Biochemist: Which surface of the target does the nanobody cover?

Structural biologist: The target is a peptidyl-prolyl cis-trans isomerase, and the nanobody covers an aromatic pocket and the loops and charged residues around it. All structures and changes in binding here are computed, not measured.

Biochemist: The target sequence is MSELIIEDVTEGSGPEAKSGQQVSVHYTGWLKDNGQKFDSSKDRGQPFSFPLGAGHVIKGWDQGVQGMKVGGTRKLTIPAELGYGTRGAGGVIPPNATLVFEVELLGIN

The starting binder is EVQLVESGGGLVQTGDSLRLSCAASGSTSGIITMAWFRQAPGKQRELVARVESNGITNYADFAKVRFTISRDTAKQTVYLQMSSLRPEDTAVYYCAVWTLRTDYWGQGTQVTVSS

Computed backbone of the complex, before any changes:
């Protein structure tokens, strides 16, 4: 079984994100196997916000964003079972894909 | 959960135009990308066009000239304006959305283009 790999690129100095909080991030995601970018909130010019730990995002995010401090950036390597699984996502994410995200925590509301 | 309702399909003649609509409801605040796919009989489902929340679009080569995707963010509705329709455009057209949780798909709407 593959596990979630969490690497702190930059440790933030602000408040720590915890389950139950609304968090705001910028992120970039790509497929590990070929390096292809599939999504980025920066390309859209708007942060993405979600309730942490609530199952509103893939499991790798709910696990990997916990404990980030505002201002920090993490690199998350997410195995398929914590991402989009054997099904993938509509021709954007192939089946059994390992994902790599860089996630910057911008704020906690 | 996100629910998707497609409309606007039907039987038209070569050269006609159609506008497809897809309204998203439910937990729509997490929608990142909205798209149209199509699947002709005996063929694999293929992307037609996609649109991001900031309006950036991407089209399949066959759609670049004749089709326009657009998005009404306030209504969480995506549109596909199809013009100069040809018999080879005959397919079931599917609405799809992506969130960071999963993708969601509509039931599809049939477009049939007669010669």
């Amino acid at each position: 079984m593959s596990e979630l790999i969490i690497e702190d690129v930059t440790e933030g100095s602000g408040p720590e994100a915890k389950s139950g909080q609304q968090v705001s991030v910028h992120y970039t995601g790509w497929l590990k196997d070929n390096g292809q970018k599939f999504d980025s909130s920066k390309d859209r010019g708007q942060p993405f916000s979600f309730p942490l730990g609530a199952g509103h995002v893939i499991k790798g995010w709910d696990q990997g964003v916990q404990g980030m401090k505002v201002g920090g950036t993490r690199k998350l390597t997410i195995p398929a079972e914590l991402g989009y699984g054997t099904r993938g996502a509509g021709g954007v994410i192939p089946p059994n894909a390992t994902l790599v995200f860089e996630v910057e925590l911008l704020g906690i509301n | 959960e996100v629910q998707l309702v497609e409309s606007g399909g039907g039987l038209v003649q070569t050269g006609d135009s159609l506008r497809l609509s897809c309204a998203a409801s439910g937990s729509t605040s997490g929608i990142i990308t909205m798209a149209w796919f199509r699947q002709a009989p005996g063929k694999q489902r293929e992307l037609v066009a996609r649109v991001e929340s900031n309006g950036i679009t991407n089209y399949a080569d066959f759609a670049k000239v004749r089709f326009t995707i657009s998005r009404d963010t306030a209504k969480q509705t995506v549109y596909l304006q199809m013009s100069s329709l040809r018999p080879e455009d005959t397919a079931v057209y599917y609405c799809a959305v992506w969130t960071l949780r999963t993708d969601y798909w509509g039931q599809g709407t049939q477009v049939t283009v007669s010669s």

Numbering runs sequentially along each chain, with no antibody scheme. The first step puts isoleucine in place of Thr28, which has no steady contact, and arginine in place of Glu52, near target Asp39. How does the variant rank?

Structural biologist: Above the start in predicted binding, so it becomes the current lead. The pose shifts: binder Arg52 and Thr33 meet target Val92, and binder Ser53 hydrogen-bonds to target Asp39, though some CDR3 contacts go. Ile28 makes no steady contact. Relieving charge repulsion may help, but neither mutation is isolated.

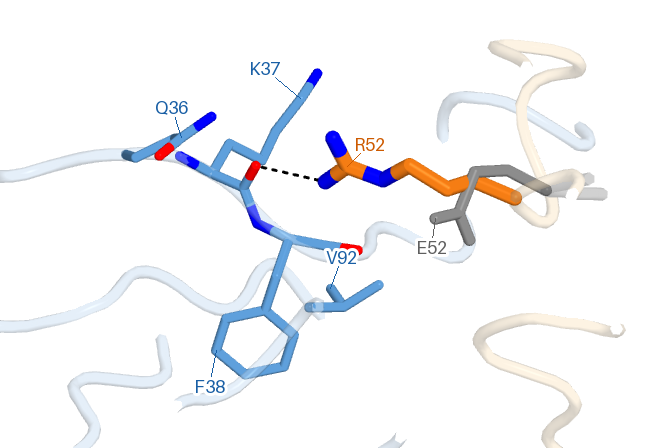
Arginine in place of Glu52 near target Phe38 and Val92, with the old binder laid onto the new pose (old side chain gray, new orange, target blue). Here and below, any dashes link polar atoms that lie close in one sampled model; only those that persist from model to model count as bonds in the text.

Biochemist: Arg101 in CDR3 hydrogen-bonds to the backbone of target Gly55 and lies against His56 and Val57. Does lysine in its place impair binding?

Structural biologist: No, predicted binding is preserved, and the current lead stays. Lysine, also long and positive, keeps those contacts.

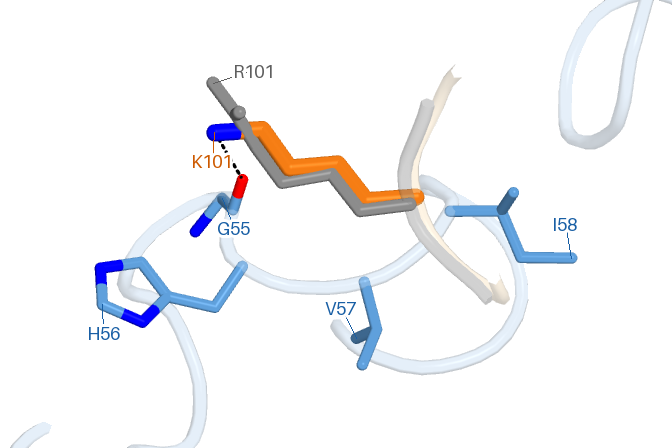
Lysine in place of Arg101, beside target Gly55, His56 and Val57.

Biochemist: What is the effect of tyrosine in place of both Gly30, which grazes target Phe48, and Trp98, which rests on target Ala89 and Gly90?

Structural biologist: Very unfavourable for predicted binding. No reliable pose emerges, and either mutation could be responsible.

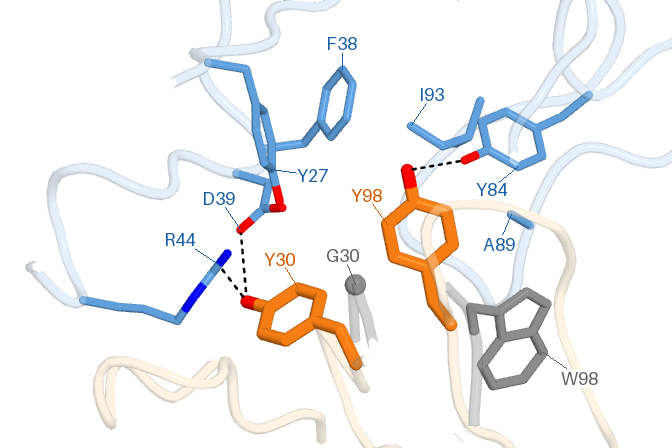
Tyrosines in place of Gly30 and Trp98, with target Phe38, Tyr84 and Ala89.

Biochemist: Leu100 sits among target Tyr27, Phe48, Trp61 and Phe101, its backbone hydrogen-bonded to Ile58 and Tyr84. Is tryptophan in its place a gain or a loss?

Structural biologist: A large predicted loss, without a dependable pose. The double ring is probably too bulky for the pocket.

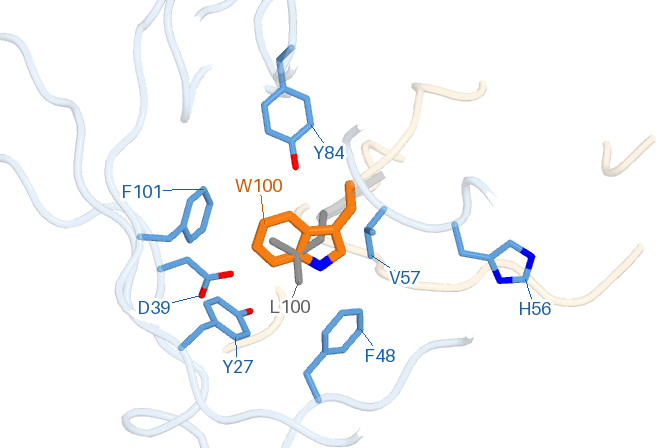
Tryptophan in place of Leu100, among target Tyr27, Phe48 and Phe101.

Biochemist: Next come proline in place of Gly30, near target Phe48; valine in place of Ile32, against target Asp39; tyrosine in place of Arg50, against target Gly91; and proline in place of Asp103, salt-bridged to target Arg87. Do they sacrifice strength?

Structural biologist: Yes, predicted strength falls sharply and the placement is uncertain. Prolines restrict the backbone and the bridging charge is gone, but the causes cannot be separated.

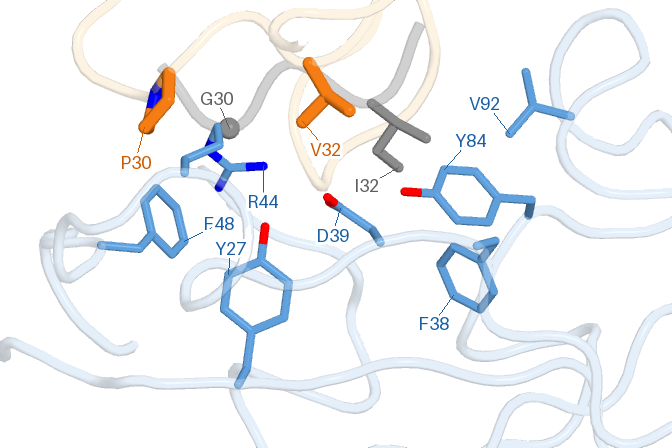
Valine in place of Ile32 and proline in place of Gly30, near target Asp39 and Phe48.

Biochemist: How does isoleucine in place of Leu100, in the aromatic pocket, rank?

Structural biologist: Far below the current lead in predicted binding, with no trustworthy pose. Isoleucine matches leucine in size but branches nearer the backbone, so shape seems to matter too.

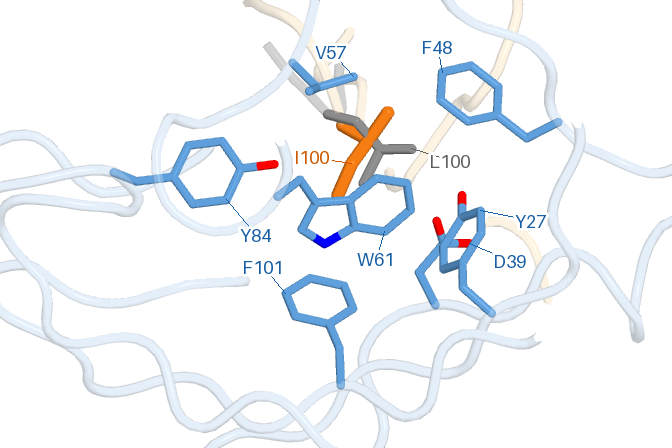
Isoleucine in place of Leu100, among target Tyr27, Phe48 and Trp61.

Biochemist: Is binding impaired by proline in place of Arg101, which lies along target Gly55 to Val57?

Structural biologist: Yes, severely, in the prediction, and no clear pose forms. Proline lacks a backbone NH and may distort the loop beside binder Leu100.

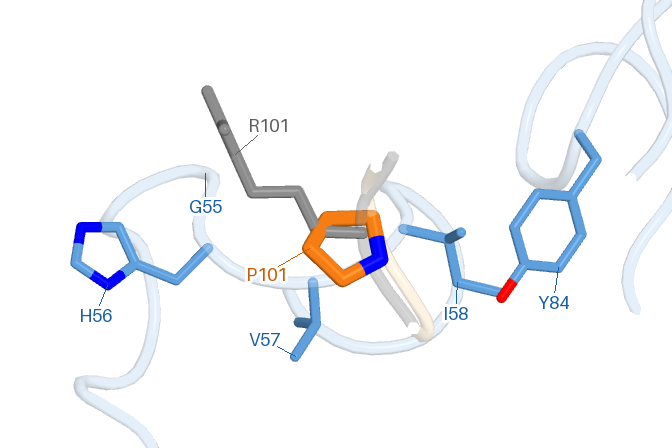
Proline in place of Arg101, near target Gly55, His56 and Val57.

Biochemist: Characterise tyrosine in place of Arg50, against target Gly91, with methionine in place of Ser53, hydrogen-bonded to target Asp39 and Arg44.

Structural biologist: Strongly unfavourable: predicted binding suffers and the pose is unresolved. The ring may crowd the target's loop, or methionine may suit its charged neighbours poorly.

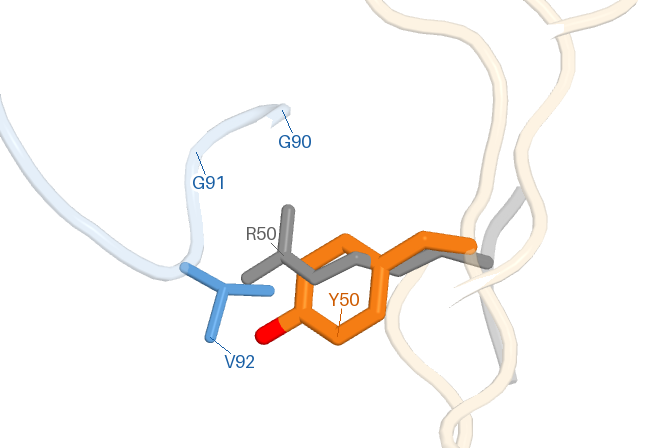
Tyrosine in place of Arg50, near target Gly90, Gly91 and Val92.

Biochemist: Would glycine in place of Ser53, the partner of target Asp39 and Arg44, be a gain or a loss?

Structural biologist: Neither, as modelled, so the current lead stays. Glycine only brushes Arg44, suggesting that serine's hydrogen bonds add little, perhaps because water can replace them.

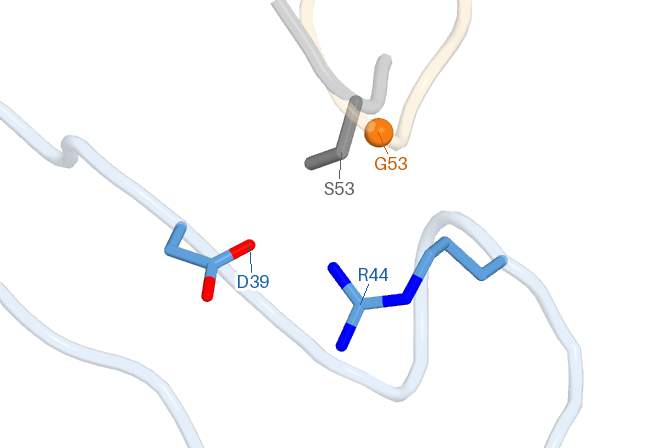
Glycine in place of Ser53, near target Asp39 and Arg44.

Biochemist: The backbone of Thr99 hydrogen-bonds to target Tyr84. Does isoleucine in its place sacrifice strength?

Structural biologist: Yes, a great deal of predicted strength, and no convincing pose remains. A backbone contact doesn't explain that; threonine may help shape CDR3.

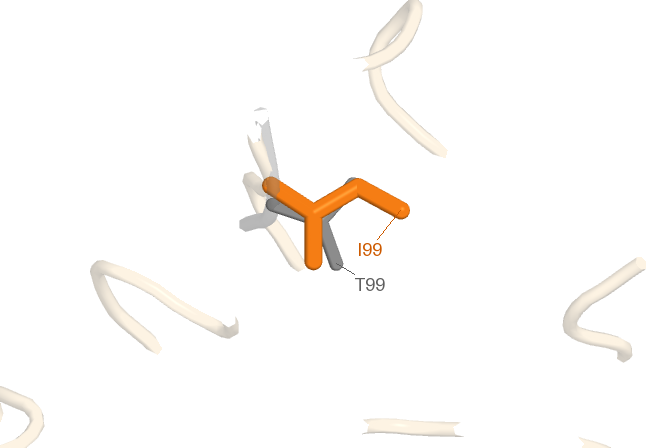
Isoleucine in place of Thr99, with no target residue close enough to draw.

Biochemist: Now alanine in place of Ile31, which skims target Asp39 and Arg44, and phenylalanine in place of Leu100, in the pocket. Where does that rank?

Structural biologist: Far below the current lead in computed binding, with no settled pose. This step alone cannot divide the blame.

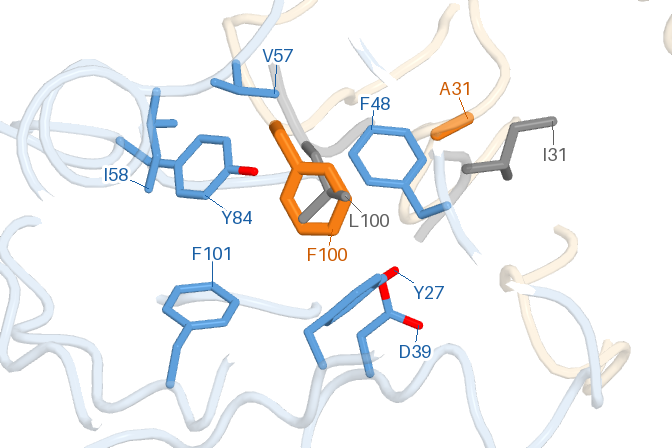
Phenylalanine in place of Leu100 and alanine in place of Ile31, with target Tyr27, Asp39 and Phe48.

Biochemist: Does phenylalanine in place of Leu100, among the target's aromatic rings, impair binding by itself?

Structural biologist: Yes, predicted binding is badly impaired, again without a reliable pose. This mutation suffices for the previous loss. An aromatic lining apparently need not welcome another ring.

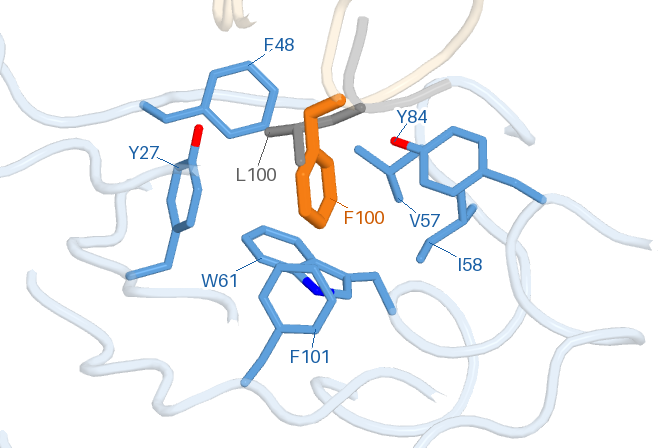
Phenylalanine in place of Leu100, among target Tyr27, Trp61 and Phe101.

Biochemist: What is the effect of glutamate in place of Asp103, which forms a salt bridge with target Arg87?

Structural biologist: Favourable: predicted binding improves, making this the current lead. The bridge persists, and the extra methylene may let the charges meet more comfortably.

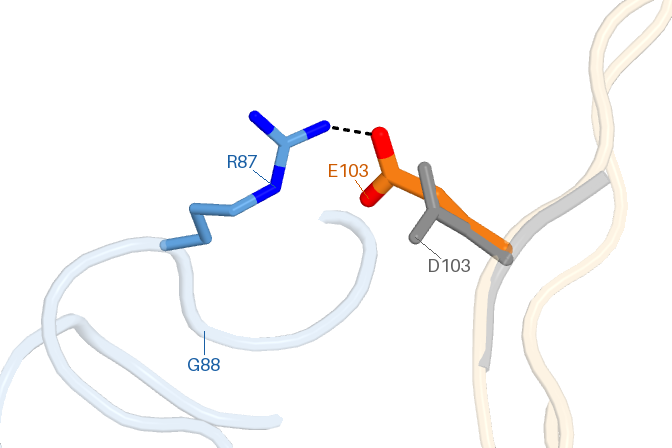
Glutamate in place of Asp103, near target Arg87 and Gly88.

Biochemist: In this background, is proline in place of Arg101, still along target Gly55 to Val57, a gain or a loss?

Structural biologist: A large predicted loss, with the placement in doubt. Binder Glu103 does not offset the likely strain on the loop.

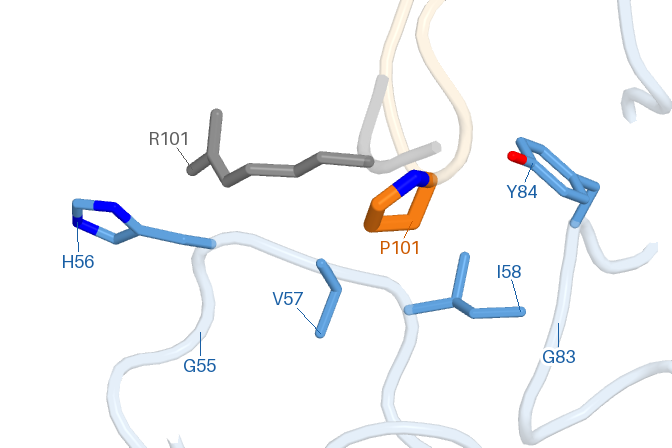
Proline in place of Arg101 near target His56 and Val57, with the variant laid onto the earlier design's pose.

Biochemist: Take glycine in place of Ser29, which grazes target Phe48; lysine in place of Arg50, against target Gly91; phenylalanine in place of Trp98, on target Ala89 and Gly90; and tyrosine in place of Arg101, along target Gly55 to Val57. Is strength sacrificed?

Structural biologist: Yes, heavily, by prediction. All three CDRs change and no firm pose results, so no single cause stands out.

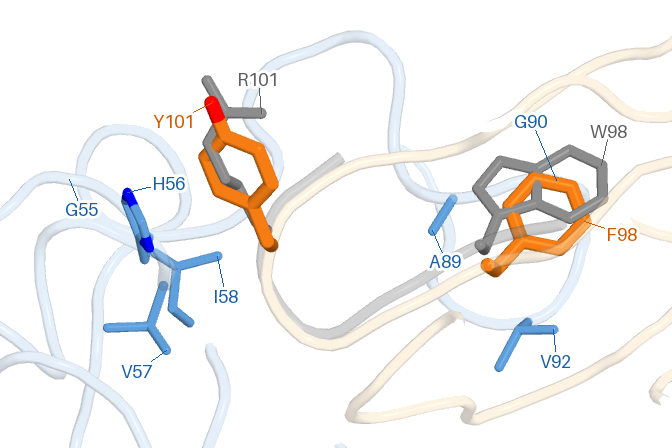
Tyrosine in place of Arg101 and phenylalanine in place of Trp98, near target His56 and Ala89.

Biochemist: How does serine in place of Arg101, with its backbone partner in target Gly55, rank?

Structural biologist: Below the current lead in predicted binding. Serine bonds to the backbone of target His56 instead and still touches His56 and Val57. Since lysine is tolerated, length or positive charge probably matters.

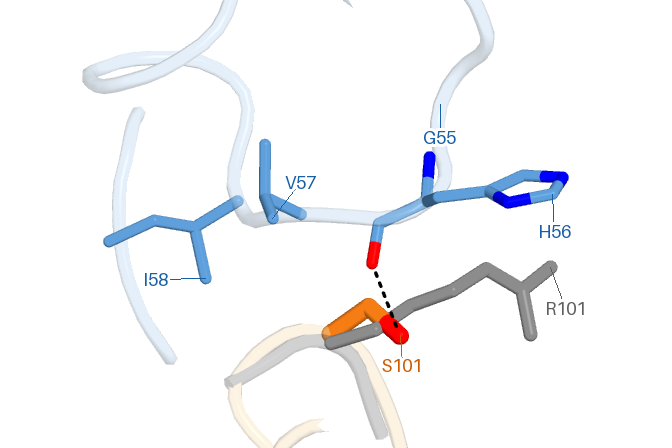
Serine in place of Arg101, beside target Gly55, His56 and Val57.

Biochemist: Is binding impaired by leucine in place of Trp98, which rests on target Ala89 and Gly90?

Structural biologist: Not at all; predicted binding is enhanced, and this becomes the current lead. Leucine nestles against target Tyr84, Ala89 and Val92, while binder Phe37 and Arg50 reach target Gly90 and Val92. Closer nonpolar packing may outweigh losing binder Glu103's salt bridge and Thr33's contact.

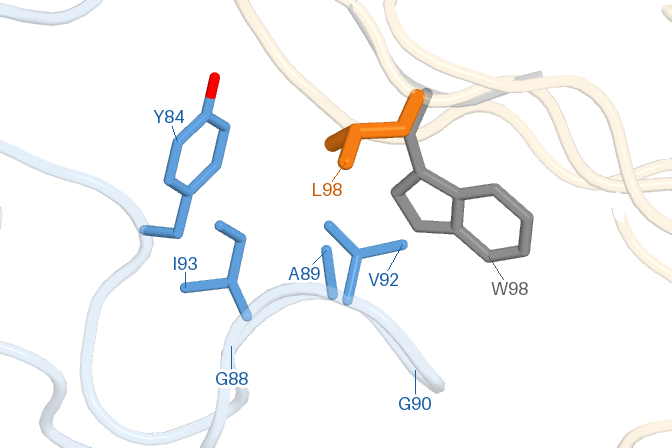
Leucine in place of Trp98, among target Tyr84, Ala89 and Val92.

Biochemist: Characterise leucine in place of Ile32, which lies against target Phe38 and Asp39.

Structural biologist: Very unfavourable for predicted binding. Leucine touches the same two residues, so the contacts don't explain it.

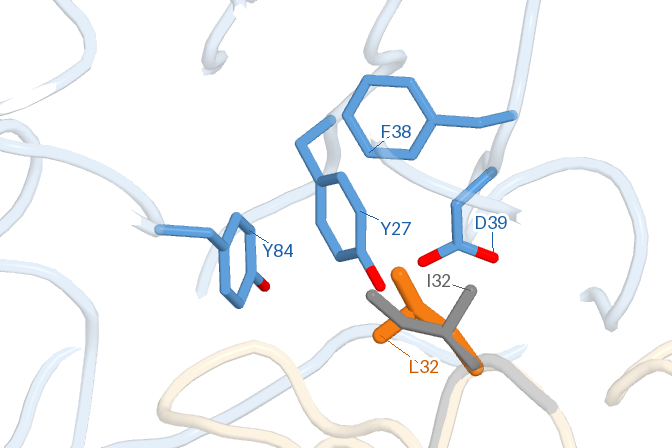
Leucine in place of Ile32, beside target Phe38 and Asp39.

Biochemist: Consider valine in place of Thr33, just reaching target Val92; serine in place of Asn54, against target Asp43; tryptophan in place of Leu98, among target Tyr84, Ala89 and Val92; and lysine in place of Arg101, on target Gly55 and His56. Gain or loss?

Structural biologist: A predicted gain, and all four are kept. Val33 presses on target Val92, Ser54 stays against Asp43, Trp98 returns to Ala89 and Gly90, and Lys101 lies along Gly55 to Val57. Binder Glu103 regains its salt bridge but loses its contacts with target Ala89 and Gly90. Valine's nonpolar contact may help, though the credit cannot be assigned.

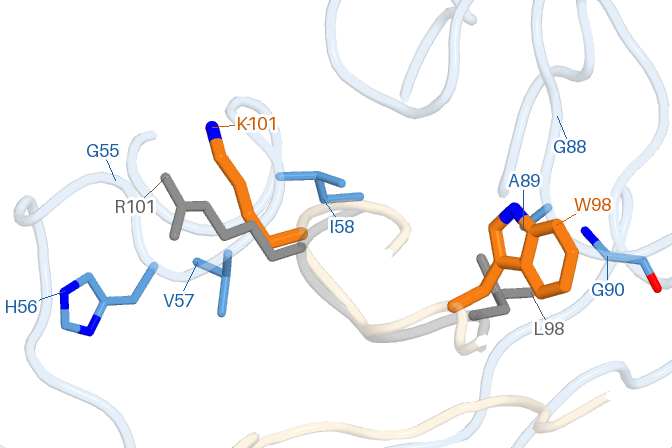
Lysine in place of Arg101 and tryptophan in place of Leu98, near target His56, Ala89 and Gly90.

Biochemist: Which design is best overall?

Structural biologist: That last one, with a confidently modelled interface and predicted binding far above the start. Its new residues are Ile28, Val33, Arg52, Ser54, Lys101 and Glu103, and it reads EVQLVESGGGLVQTGDSLRLSCAASGSISGIIVMAWFRQAPGKQRELVARVRSSGITNYADFAKVRFTISRDTAKQTVYLQMSSLRPEDTAVYYCAVWTLKTEYWGQGTQVTVSS

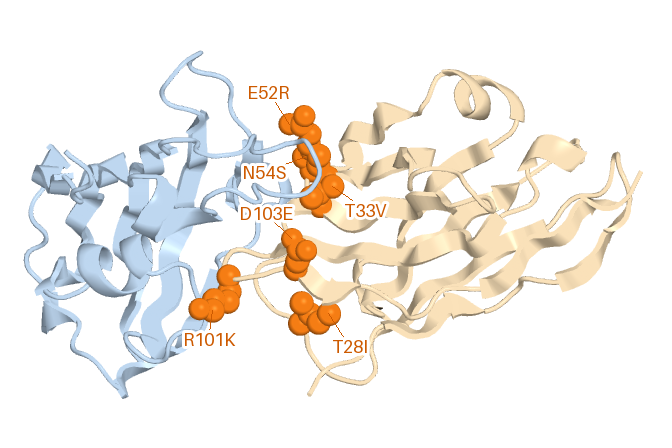
The final complex, with the target pale blue, the binder pale orange and side chains that differ from the start as orange spheres.

Biochemist: So what does this target want from a binder?

Structural biologist: The predictions favour leucine at binder position 100, filling the aromatic pocket, with backbone hydrogen bonds from this part of CDR3 to target Ile58 and Tyr84. They favour threonine at 99, a long positive side chain at 101 along target Gly55 to Val57, and glutamate at 103 facing target Arg87. Position 98 takes leucine or tryptophan against the target's Ala89 loop, depending on context. Binder Val33, Arg50 and Arg52 cover target Val92, though their separate contributions are untested. Position 53 accepts serine or glycine.

They argue against aromatic rings or isoleucine at 100, proline or serine at 101, isoleucine at 99, and leucine in place of Ile32. At positions 32 and 100, even an isomer brings a large predicted loss.